Nanobody substitutions against large ribosomal subunit protein uL24

The target is large ribosomal subunit protein uL24 from the Terrabacteria group: MAARVKREDTVQVVRGRDKGKRGTVQQVDRREGVALVEGVNIVKKHVRAGQQTARQAGIISMETPIALSKLMPVCPSCDRPVRVGIKALQDGTKSRVCKRCGEMLS

The starting nanobody, numbered sequentially like the target, is: QVQLVESGGGMVQPGGSLRLSCAASGFTLDRYSMSWVRRAPGKGPEWVSTISVSGGYRNYADSVKGRFTISRDNAKNTLYLQMNSLKPEDTALYYCAAIKPFSGPTHWGQGTQVTVSS

Structure prediction before any mutation:
């Protein structure tokens, strides 16, 4: 089944604090409706090391999950965030298409 | 057993350079974002730099921007930190962390000491 946002897509954030930023999708969690996107939703998080040494505890800058509803895939032909449609292919599989220009997104 | 081991620390004069390495064994780095953190004498931990899983996103603390470069070589299972134009305030224990997507940091190294003094 073709999903609207997939791992390795280029996406743009269309709502929220990172609106306008683009990044590559690292992973998608479809149960929770979130994704990790490179360079997006970056926070500094104070964390403890799991190896029982206080010297190794620290603060980390890391991507945090962002809701899929805040993301749109970027169409390479249009070079903008687009809505996607689903097109059934002749071999029975489904592909995403750009609703702006009609090109397949992969 | 999974392990991160840092190396490349030492004593260096102000203005000098060092290259730190963080080698992973027992697991591969290719699914982890990686960070460098440092702890200076008398201070709490300070985040230094993070590099994404693919290497496509890199970020630095303001105190090191333009002087330090984070990189990774997944084929060698190793993270690097090139430190140029070192200052006495860069004196610290430097250690690395491996960050698993959705889970956060799961592995930490023991650290390598960097001392910058004349």

All structures and binding outcomes here are computed predictions rather than measurements.

Q: The starting design is the first incumbent, the design to beat. What does p.Phe102Lys, in the nanobody's CDR3, do to it?

A: Predicted affinity decreases. Phe102 lies against target Gln27, Val28, Asp29, Val34, Ala35, Leu36 and Pro65, whereas the lysine mutant cannot be placed reliably. A charged side chain probably suits this largely nonpolar patch poorly.

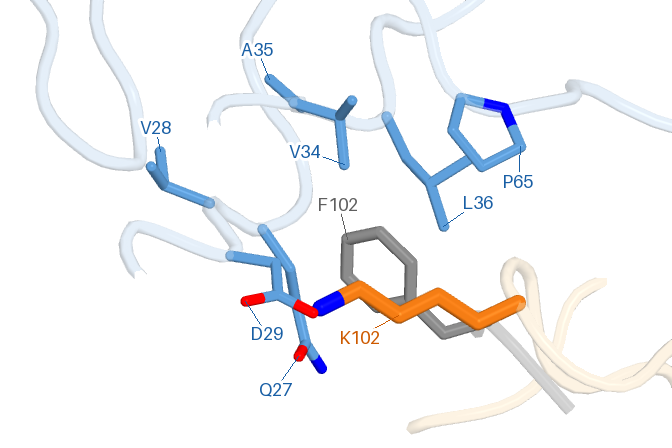
p.Phe102Lys is overlaid on the earlier pose by target Val34, Leu36 and Pro65, with the old side chain gray, the new one orange and target residues blue. The close-ups each come from a single predicted structure, whose polar contacts are dashed; only those that persist from model to model count as bonds in the text.

Q: What follows from p.Ser54Asn in CDR2 together with p.Lys100Asn in CDR3?

A: The modelled interaction gets stronger, and this mutant becomes the incumbent. Position 54 trades a hydrogen bond to target Glu38 for packing against target Gln26. Asn100 grazes target Lys45, where Lys100 has no lasting partner. Among other shifts, binder Val37 and Thr50 gain packing against target Ile60 and Met62, respectively. Neither substitution can be credited alone.

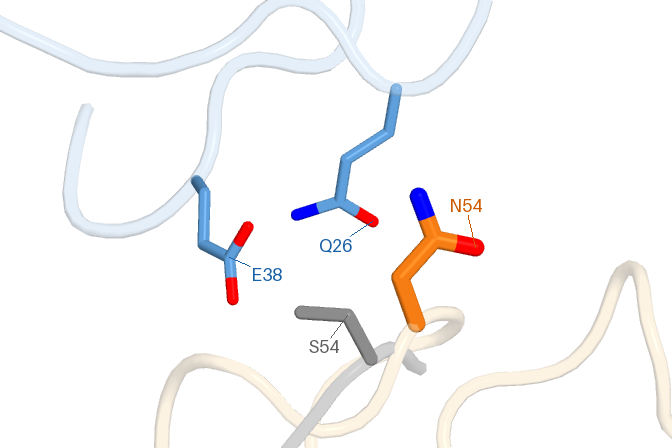
p.Ser54Asn is shown with target Gln26 and Glu38.

Q: How does p.Ser35Tyr in CDR1 fare?

A: Predicted affinity is lower. Tyr35 keeps the serine's contact with target Ile60 and reaches Met62, but binder Val37 and Thr50 lose their packing against those same residues. The ring may crowd its neighbours off this surface.

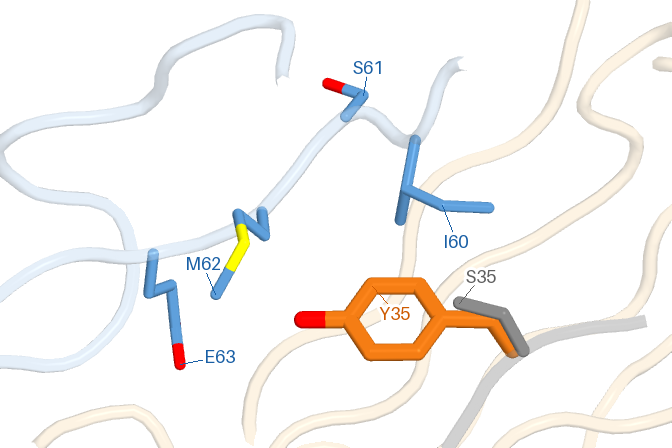
p.Ser35Tyr appears beside target Ile60, Ser61, Met62 and Glu63.

Q: What happens with p.Ser52Tyr in CDR2 plus p.Asn100Leu in CDR3?

A: The modelled interaction gets much weaker. In the incumbent, Ser52 skims target Gln26, Glu38 and Glu63, and Asn100 skims target Lys45. The mutant has no dependable bound arrangement. Tyrosine may be too large for position 52, although the leucine could also be responsible.

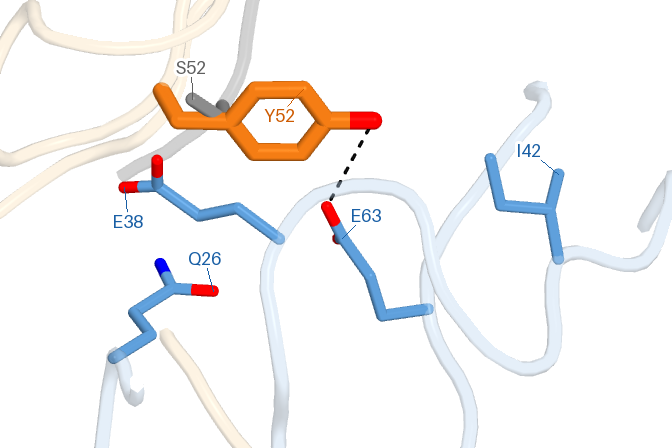
p.Ser52Tyr is drawn with target Gln26, Glu38, Ile42 and Glu63.

Q: What is the effect of combining p.Asn54Tyr with p.Phe102Asn?

A: The pair is expected to reduce affinity sharply. Asn54 rests on target Gln26, and Phe102 covers target Gln27, Asp29, Val34, Leu36 and Pro65. With both replaced, the nanobody's position on the target becomes uncertain. A small polar amide is probably a poor stand-in for the phenyl ring, though the added bulk at position 54 may contribute.

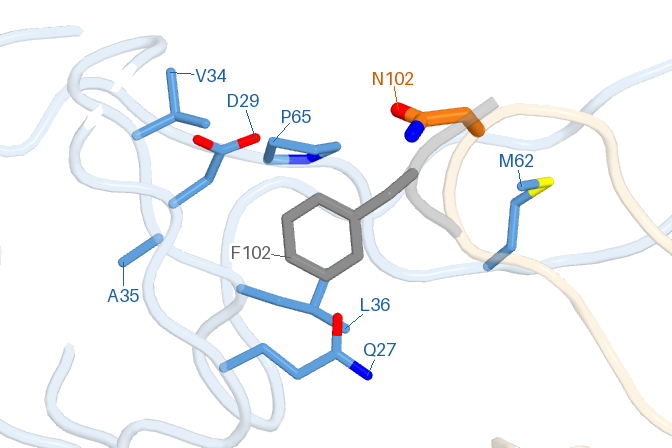
p.Phe102Asn is seen among target Gln27, Asp29, Val34, Leu36 and Pro65.

Q: And p.Ser52Gly on its own?

A: Predicted affinity increases, making this the new incumbent. Of the serine's light contacts, Gly52 retains only the one with target Glu63, while binder Asn54 gains a backbone hydrogen bond to target Gln26. Binder Tyr57 gives up its backbone bond to target Glu38 and its packing against Gly39. Removing the side chain may let CDR2 settle more comfortably.

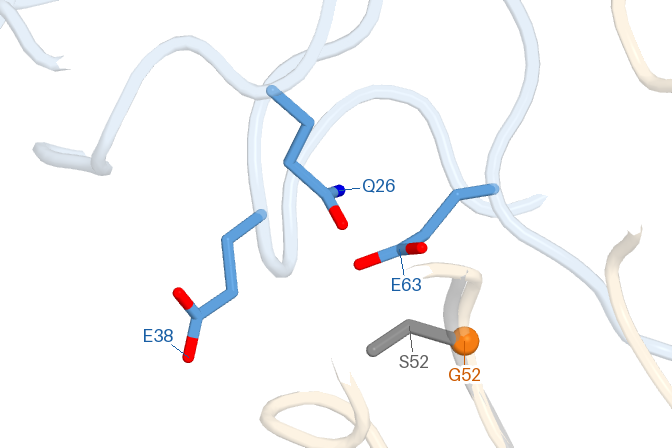
p.Ser52Gly is shown near target Gln26, Glu38 and Glu63.

Q: Where do p.Arg31Lys in CDR1 and p.Asn54Ser in CDR2 leave the design?

A: Predicted affinity is about the same, so the incumbent stays. Lys31 brushes target Gln27 just as the arginine does. Ser54 still lies against target Gln26, and it replaces the asparagine's backbone bond with hydrogen bonds to target Gln26 and Glu38. Either small polar residue seems to suit this polar part of the site.

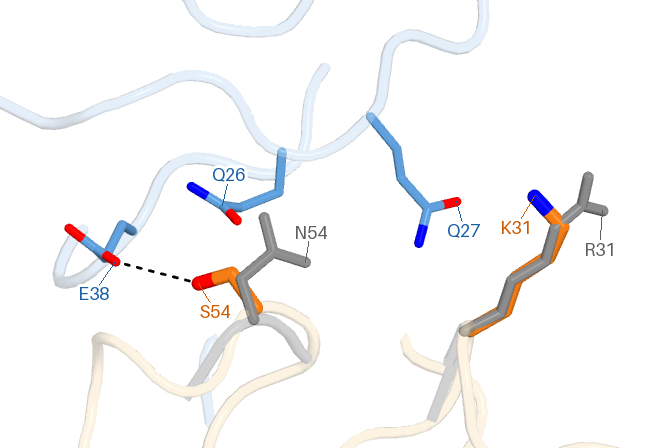
p.Asn54Ser and p.Arg31Lys appear with target Gln26, Gln27 and Glu38.

Q: How does the CDR2 pair p.Asn54Leu and p.Gly56Ser compare with the incumbent?

A: Its predicted affinity is lower. Leu54 keeps the packing against target Gln26 but lacks the backbone hydrogen bond to it. Ser56 presses against target Glu38, which the glycine only grazes. The cost may come from a nonpolar side chain in polar surroundings, from the loss of glycine's backbone freedom, or from both.

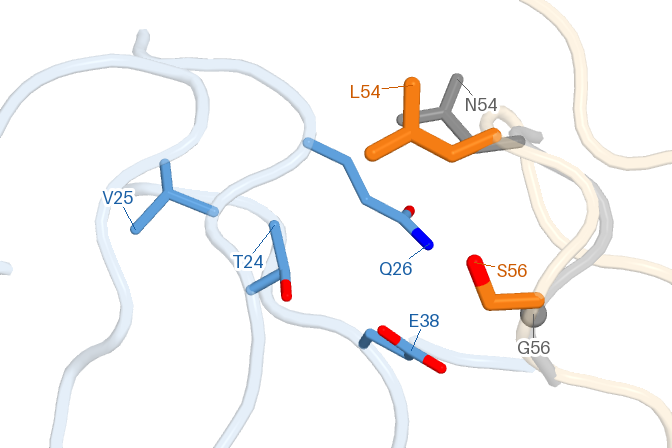
p.Asn54Leu and p.Gly56Ser are drawn beside target Thr24, Val25, Gln26 and Glu38.

Q: What does p.Pro105Glu in CDR3 do?

A: It is expected to enhance affinity, and the mutant takes over as incumbent. Neither the proline in the previous incumbent nor the glutamate makes a lasting contact with the target. The only contact to change is a hydrogen bond from binder Arg39 to the backbone of target Arg55, which is lost. The contacts do not explain the gain.

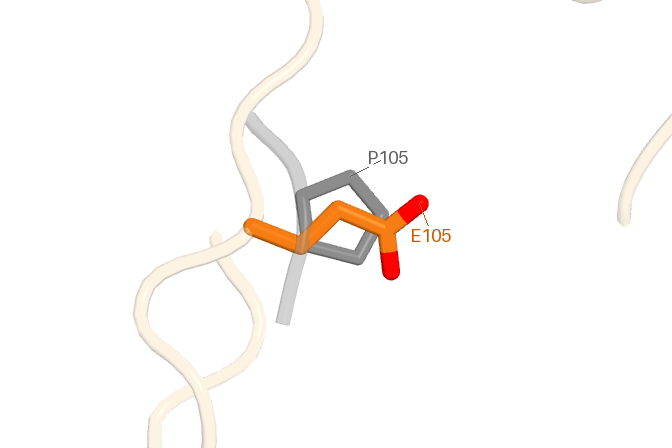
p.Pro105Glu is shown with no target residue close enough to draw.

Q: What comes of p.Asp30Ala in CDR1 with p.Phe102Ser in CDR3?

A: Predicted affinity decreases steeply. Position 30 skims target Gln27 with either residue. Ser102 only brushes target Gln27 and Pro65, giving up the ring's contacts with Asp29, Val34 and Leu36, and binder Asn54 loses its backbone bond to target Gln26. Uncovering the nonpolar patch is a plausible cause, although the two substitutions are not tested separately.

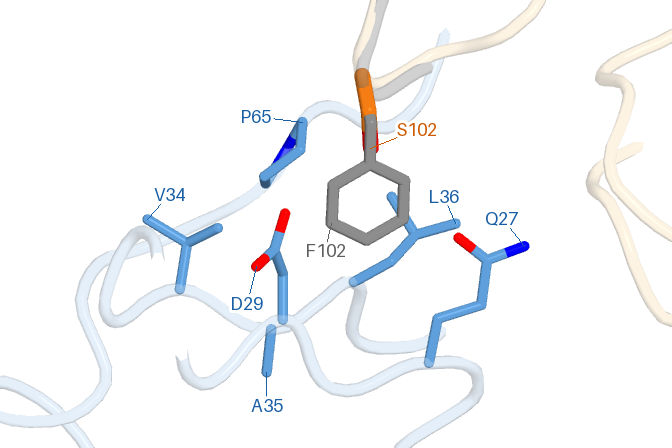
p.Phe102Ser appears with target Gln27, Asp29, Val34, Leu36 and Pro65.

Q: How does the interface respond to p.Arg31Leu?

A: The modelled interaction is essentially unchanged, and the substitution is not carried forward. Leucine, like arginine, makes only glancing contact with target Gln27. Since arginine, lysine and leucine all give similar results, a positive charge at this peripheral position appears to matter little.

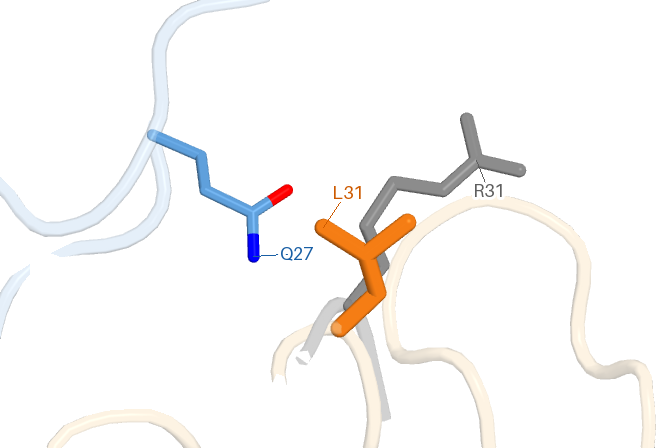
p.Arg31Leu is drawn next to target Gln27.

Q: What about p.Met34Leu in CDR1 together with p.Pro101Gly in CDR3?

A: The modelled interaction gets weaker. Binder position 34 has no regular partner on the target before or after. Pro101 sits against target Leu36 and Met62, whereas Gly101 merely skims them and Pro65. Binder Val53 also loses its packing against target Leu36, although binder Phe102 picks up target Ala35. Glycine removes nonpolar surface and may loosen the loop, but an effect of Leu34 within the nanobody cannot be excluded.

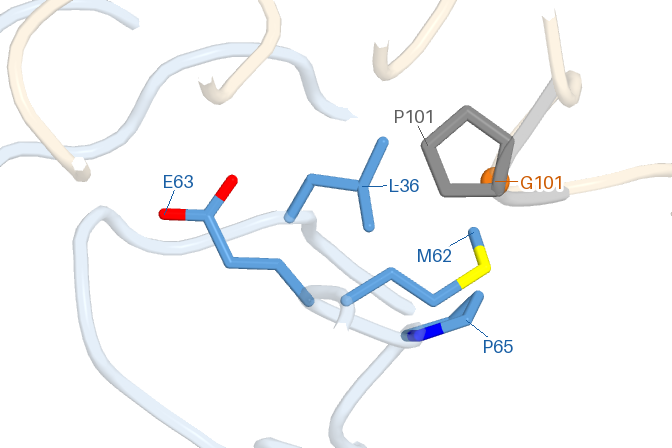
p.Pro101Gly is shown by target Leu36, Met62, Glu63 and Pro65.

Q: What happens when CDR3 carries both p.Ile99Leu and p.Phe102Val?

A: Predicted affinity is far lower. Leu99 keeps the isoleucine's contact with target Met62 but exchanges target Ile60 for Val47. Val102 only grazes target Gln27, Asp29 and Pro65, and no longer reaches Val34 or Leu36. New contacts from binder Gly56 and Tyr57 to target Glu38 and Gly39 do not compensate. Both replacements are hydrophobic, which suggests that size and shape matter at one or both positions.

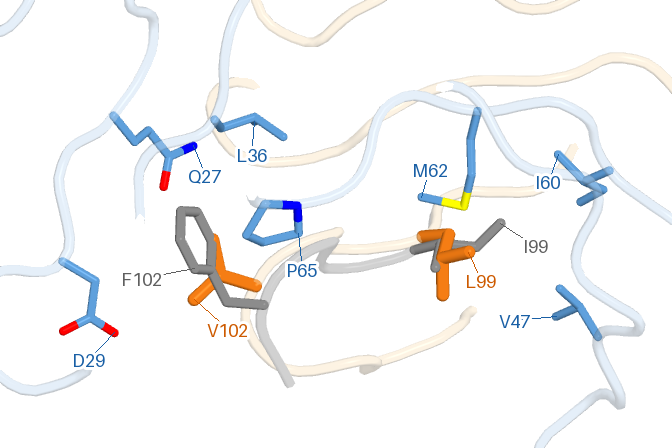
p.Phe102Val and p.Ile99Leu are seen with target Gln27, Leu36, Val47, Ile60, Met62 and Pro65.

Q: How do p.Thr50Ser and p.Val53Leu in CDR2 fare together?

A: Predicted affinity holds roughly level, and the incumbent remains. Ser50 preserves the hydrogen bond to the backbone of target Ser61 but loses the threonine's packing against Ser61 and Met62. Leu53 lies on target Leu36, as the valine does, and adds a backbone bond to target Gln26. Elsewhere, binder Gly56 gains a backbone bond to target Glu38, and binder Pro101 slips off target Met62. The gains and losses may cancel.

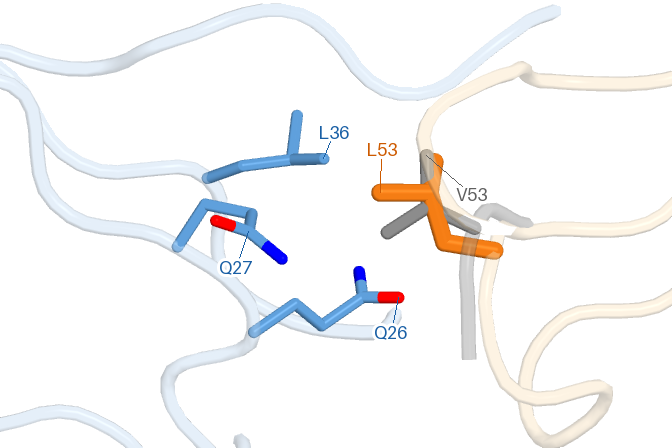
p.Val53Leu appears beside target Gln26, Gln27 and Leu36.

Q: And p.Thr50Asp with p.Val53Tyr, at the same two positions?

A: This combination is expected to reduce affinity greatly. Thr50 engages target Ser61 and Met62, and Val53 meets target Leu36, but no trustworthy complex emerges for the mutant. Aspartate may bury a charge against the target strand, or tyrosine may overfill a space that accepts valine and leucine.

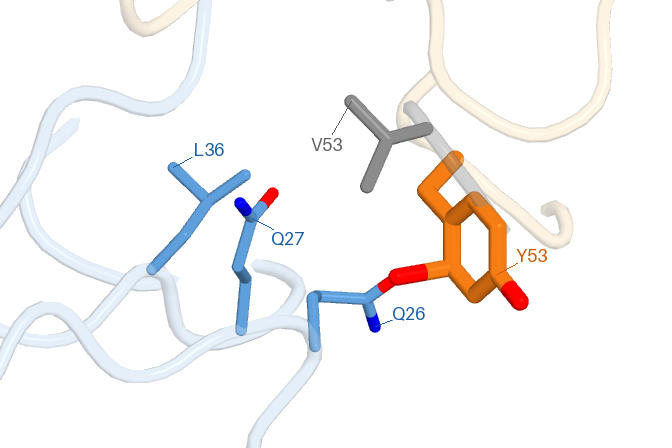
p.Val53Tyr is drawn with target Gln26, Gln27 and Leu36.

Q: What is the result of p.Tyr57Arg in CDR2?

A: The modelled interaction becomes far weaker. Tyr57 lies across target Ile42 and Glu63. Arg57 instead rests against target Glu38 and Gly39, with a backbone hydrogen bond to Glu38. Binder Asn54 loses its backbone bond to target Gln26, and binder Pro101 its packing against target Met62. Even with two target glutamates nearby, a positive charge apparently cannot replace the ring's packing.

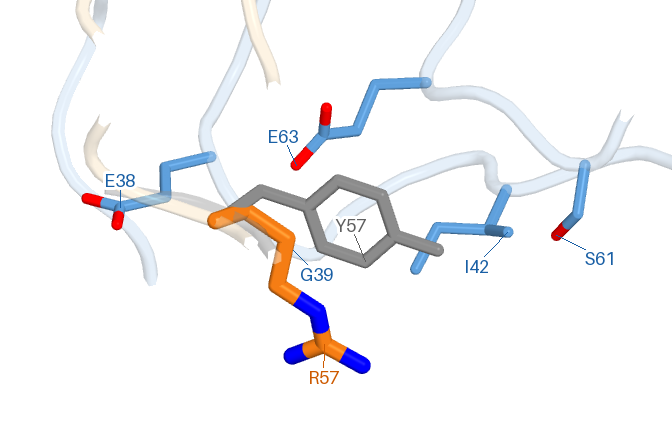
p.Tyr57Arg is shown among target Glu38, Gly39, Ile42, Ser61 and Glu63.

Q: What do p.Val53Ser and p.Asn54Ser do as a pair?

A: They leave predicted affinity much as it is, and neither is kept. Ser53 exchanges the valine's packing against target Leu36 for hydrogen bonds to target Gln26 and Gln27. Ser54, like the asparagine, both touches and bonds to target Gln26, while binder Pro101 loses its packing against target Met62. The new polar contacts seem to offset the lost nonpolar ones.

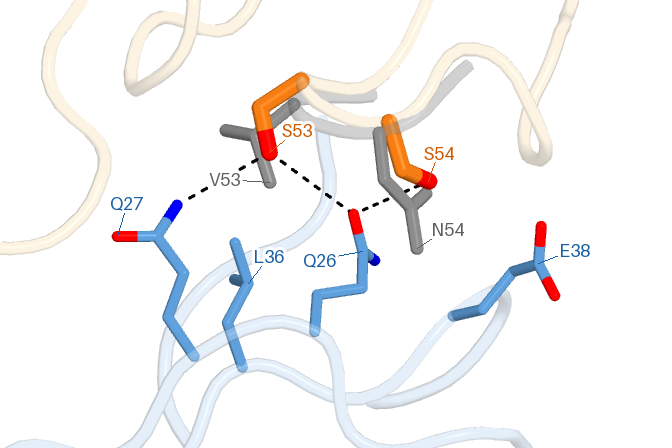
p.Val53Ser and p.Asn54Ser appear near target Gln26, Gln27, Leu36 and Glu38.

Q: How does p.Tyr57Ile compare with the incumbent?

A: Predicted affinity is much lower. Ile57 keeps the contact with target Glu63 and adds Glu38 and Gly39, but loses target Ile42. As with arginine, the backbone bond from binder Asn54 to target Gln26 disappears, along with the packing of binder Pro101 against target Met62. Together, the two mutants suggest that tyrosine both reaches target Ile42 and helps hold the neighbouring contacts in place.

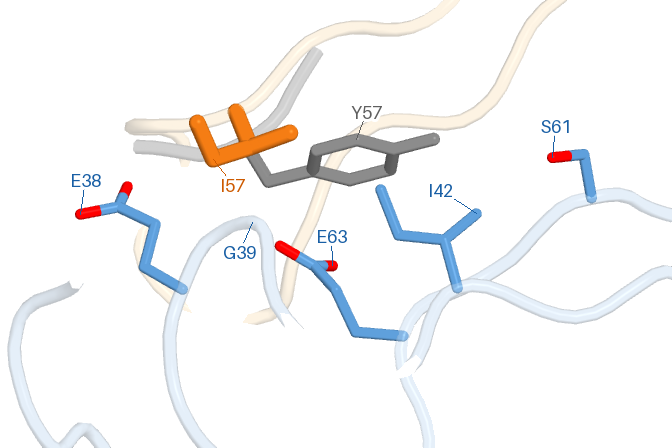
p.Tyr57Ile is drawn beside target Glu38, Gly39, Ile42, Ser61 and Glu63.

The best design of the series carries p.Ser52Gly, p.Ser54Asn, p.Lys100Asn and p.Pro105Glu. Its predicted affinity is far higher than that of the starting nanobody, and its interface is modelled with confidence. Its sequence is: QVQLVESGGGMVQPGGSLRLSCAASGFTLDRYSMSWVRRAPGKGPEWVSTIGVNGGYRNYADSVKGRFTISRDNAKNTLYLQMNSLKPEDTALYYCAAINPFSGETHWGQGTQVTVSS

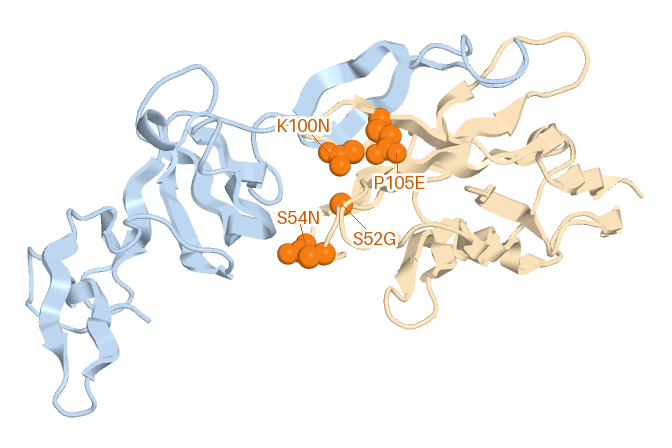
The final complex is shown with the target pale blue, the binder pale orange and the side chains that differ from the start as orange spheres.

Against this target, the predictions favor two aromatic anchors on the binder: Phe102 over target Val34, Leu36 and Pro65, and Tyr57 against target Ile42 and Glu63. They also favor close packing along the target strand from Ile60 to Met62, supplied by binder Ser35, Val37, Trp47, Thr50, Ile99, Pro101 and Trp108. At binder position 50, a threonine or serine provides a hydrogen bond to the backbone of target Ser61.

Elsewhere on the binder, the predictions favor glycine at 52, a small hydrogen-bonding residue at 54 facing target Gln26, and glutamate over proline at 105, for reasons the contacts leave open. Position 31 is permissive, and 53 accepts valine, leucine or serine in the combinations tried. They disfavor replacing either aromatic anchor with a charged or smaller residue, and placing tyrosine at 35. Paired substitutions give less certain warnings against tyrosine at 52, 53 or 54, leucine at 54, aspartate at 50 and glycine at 101.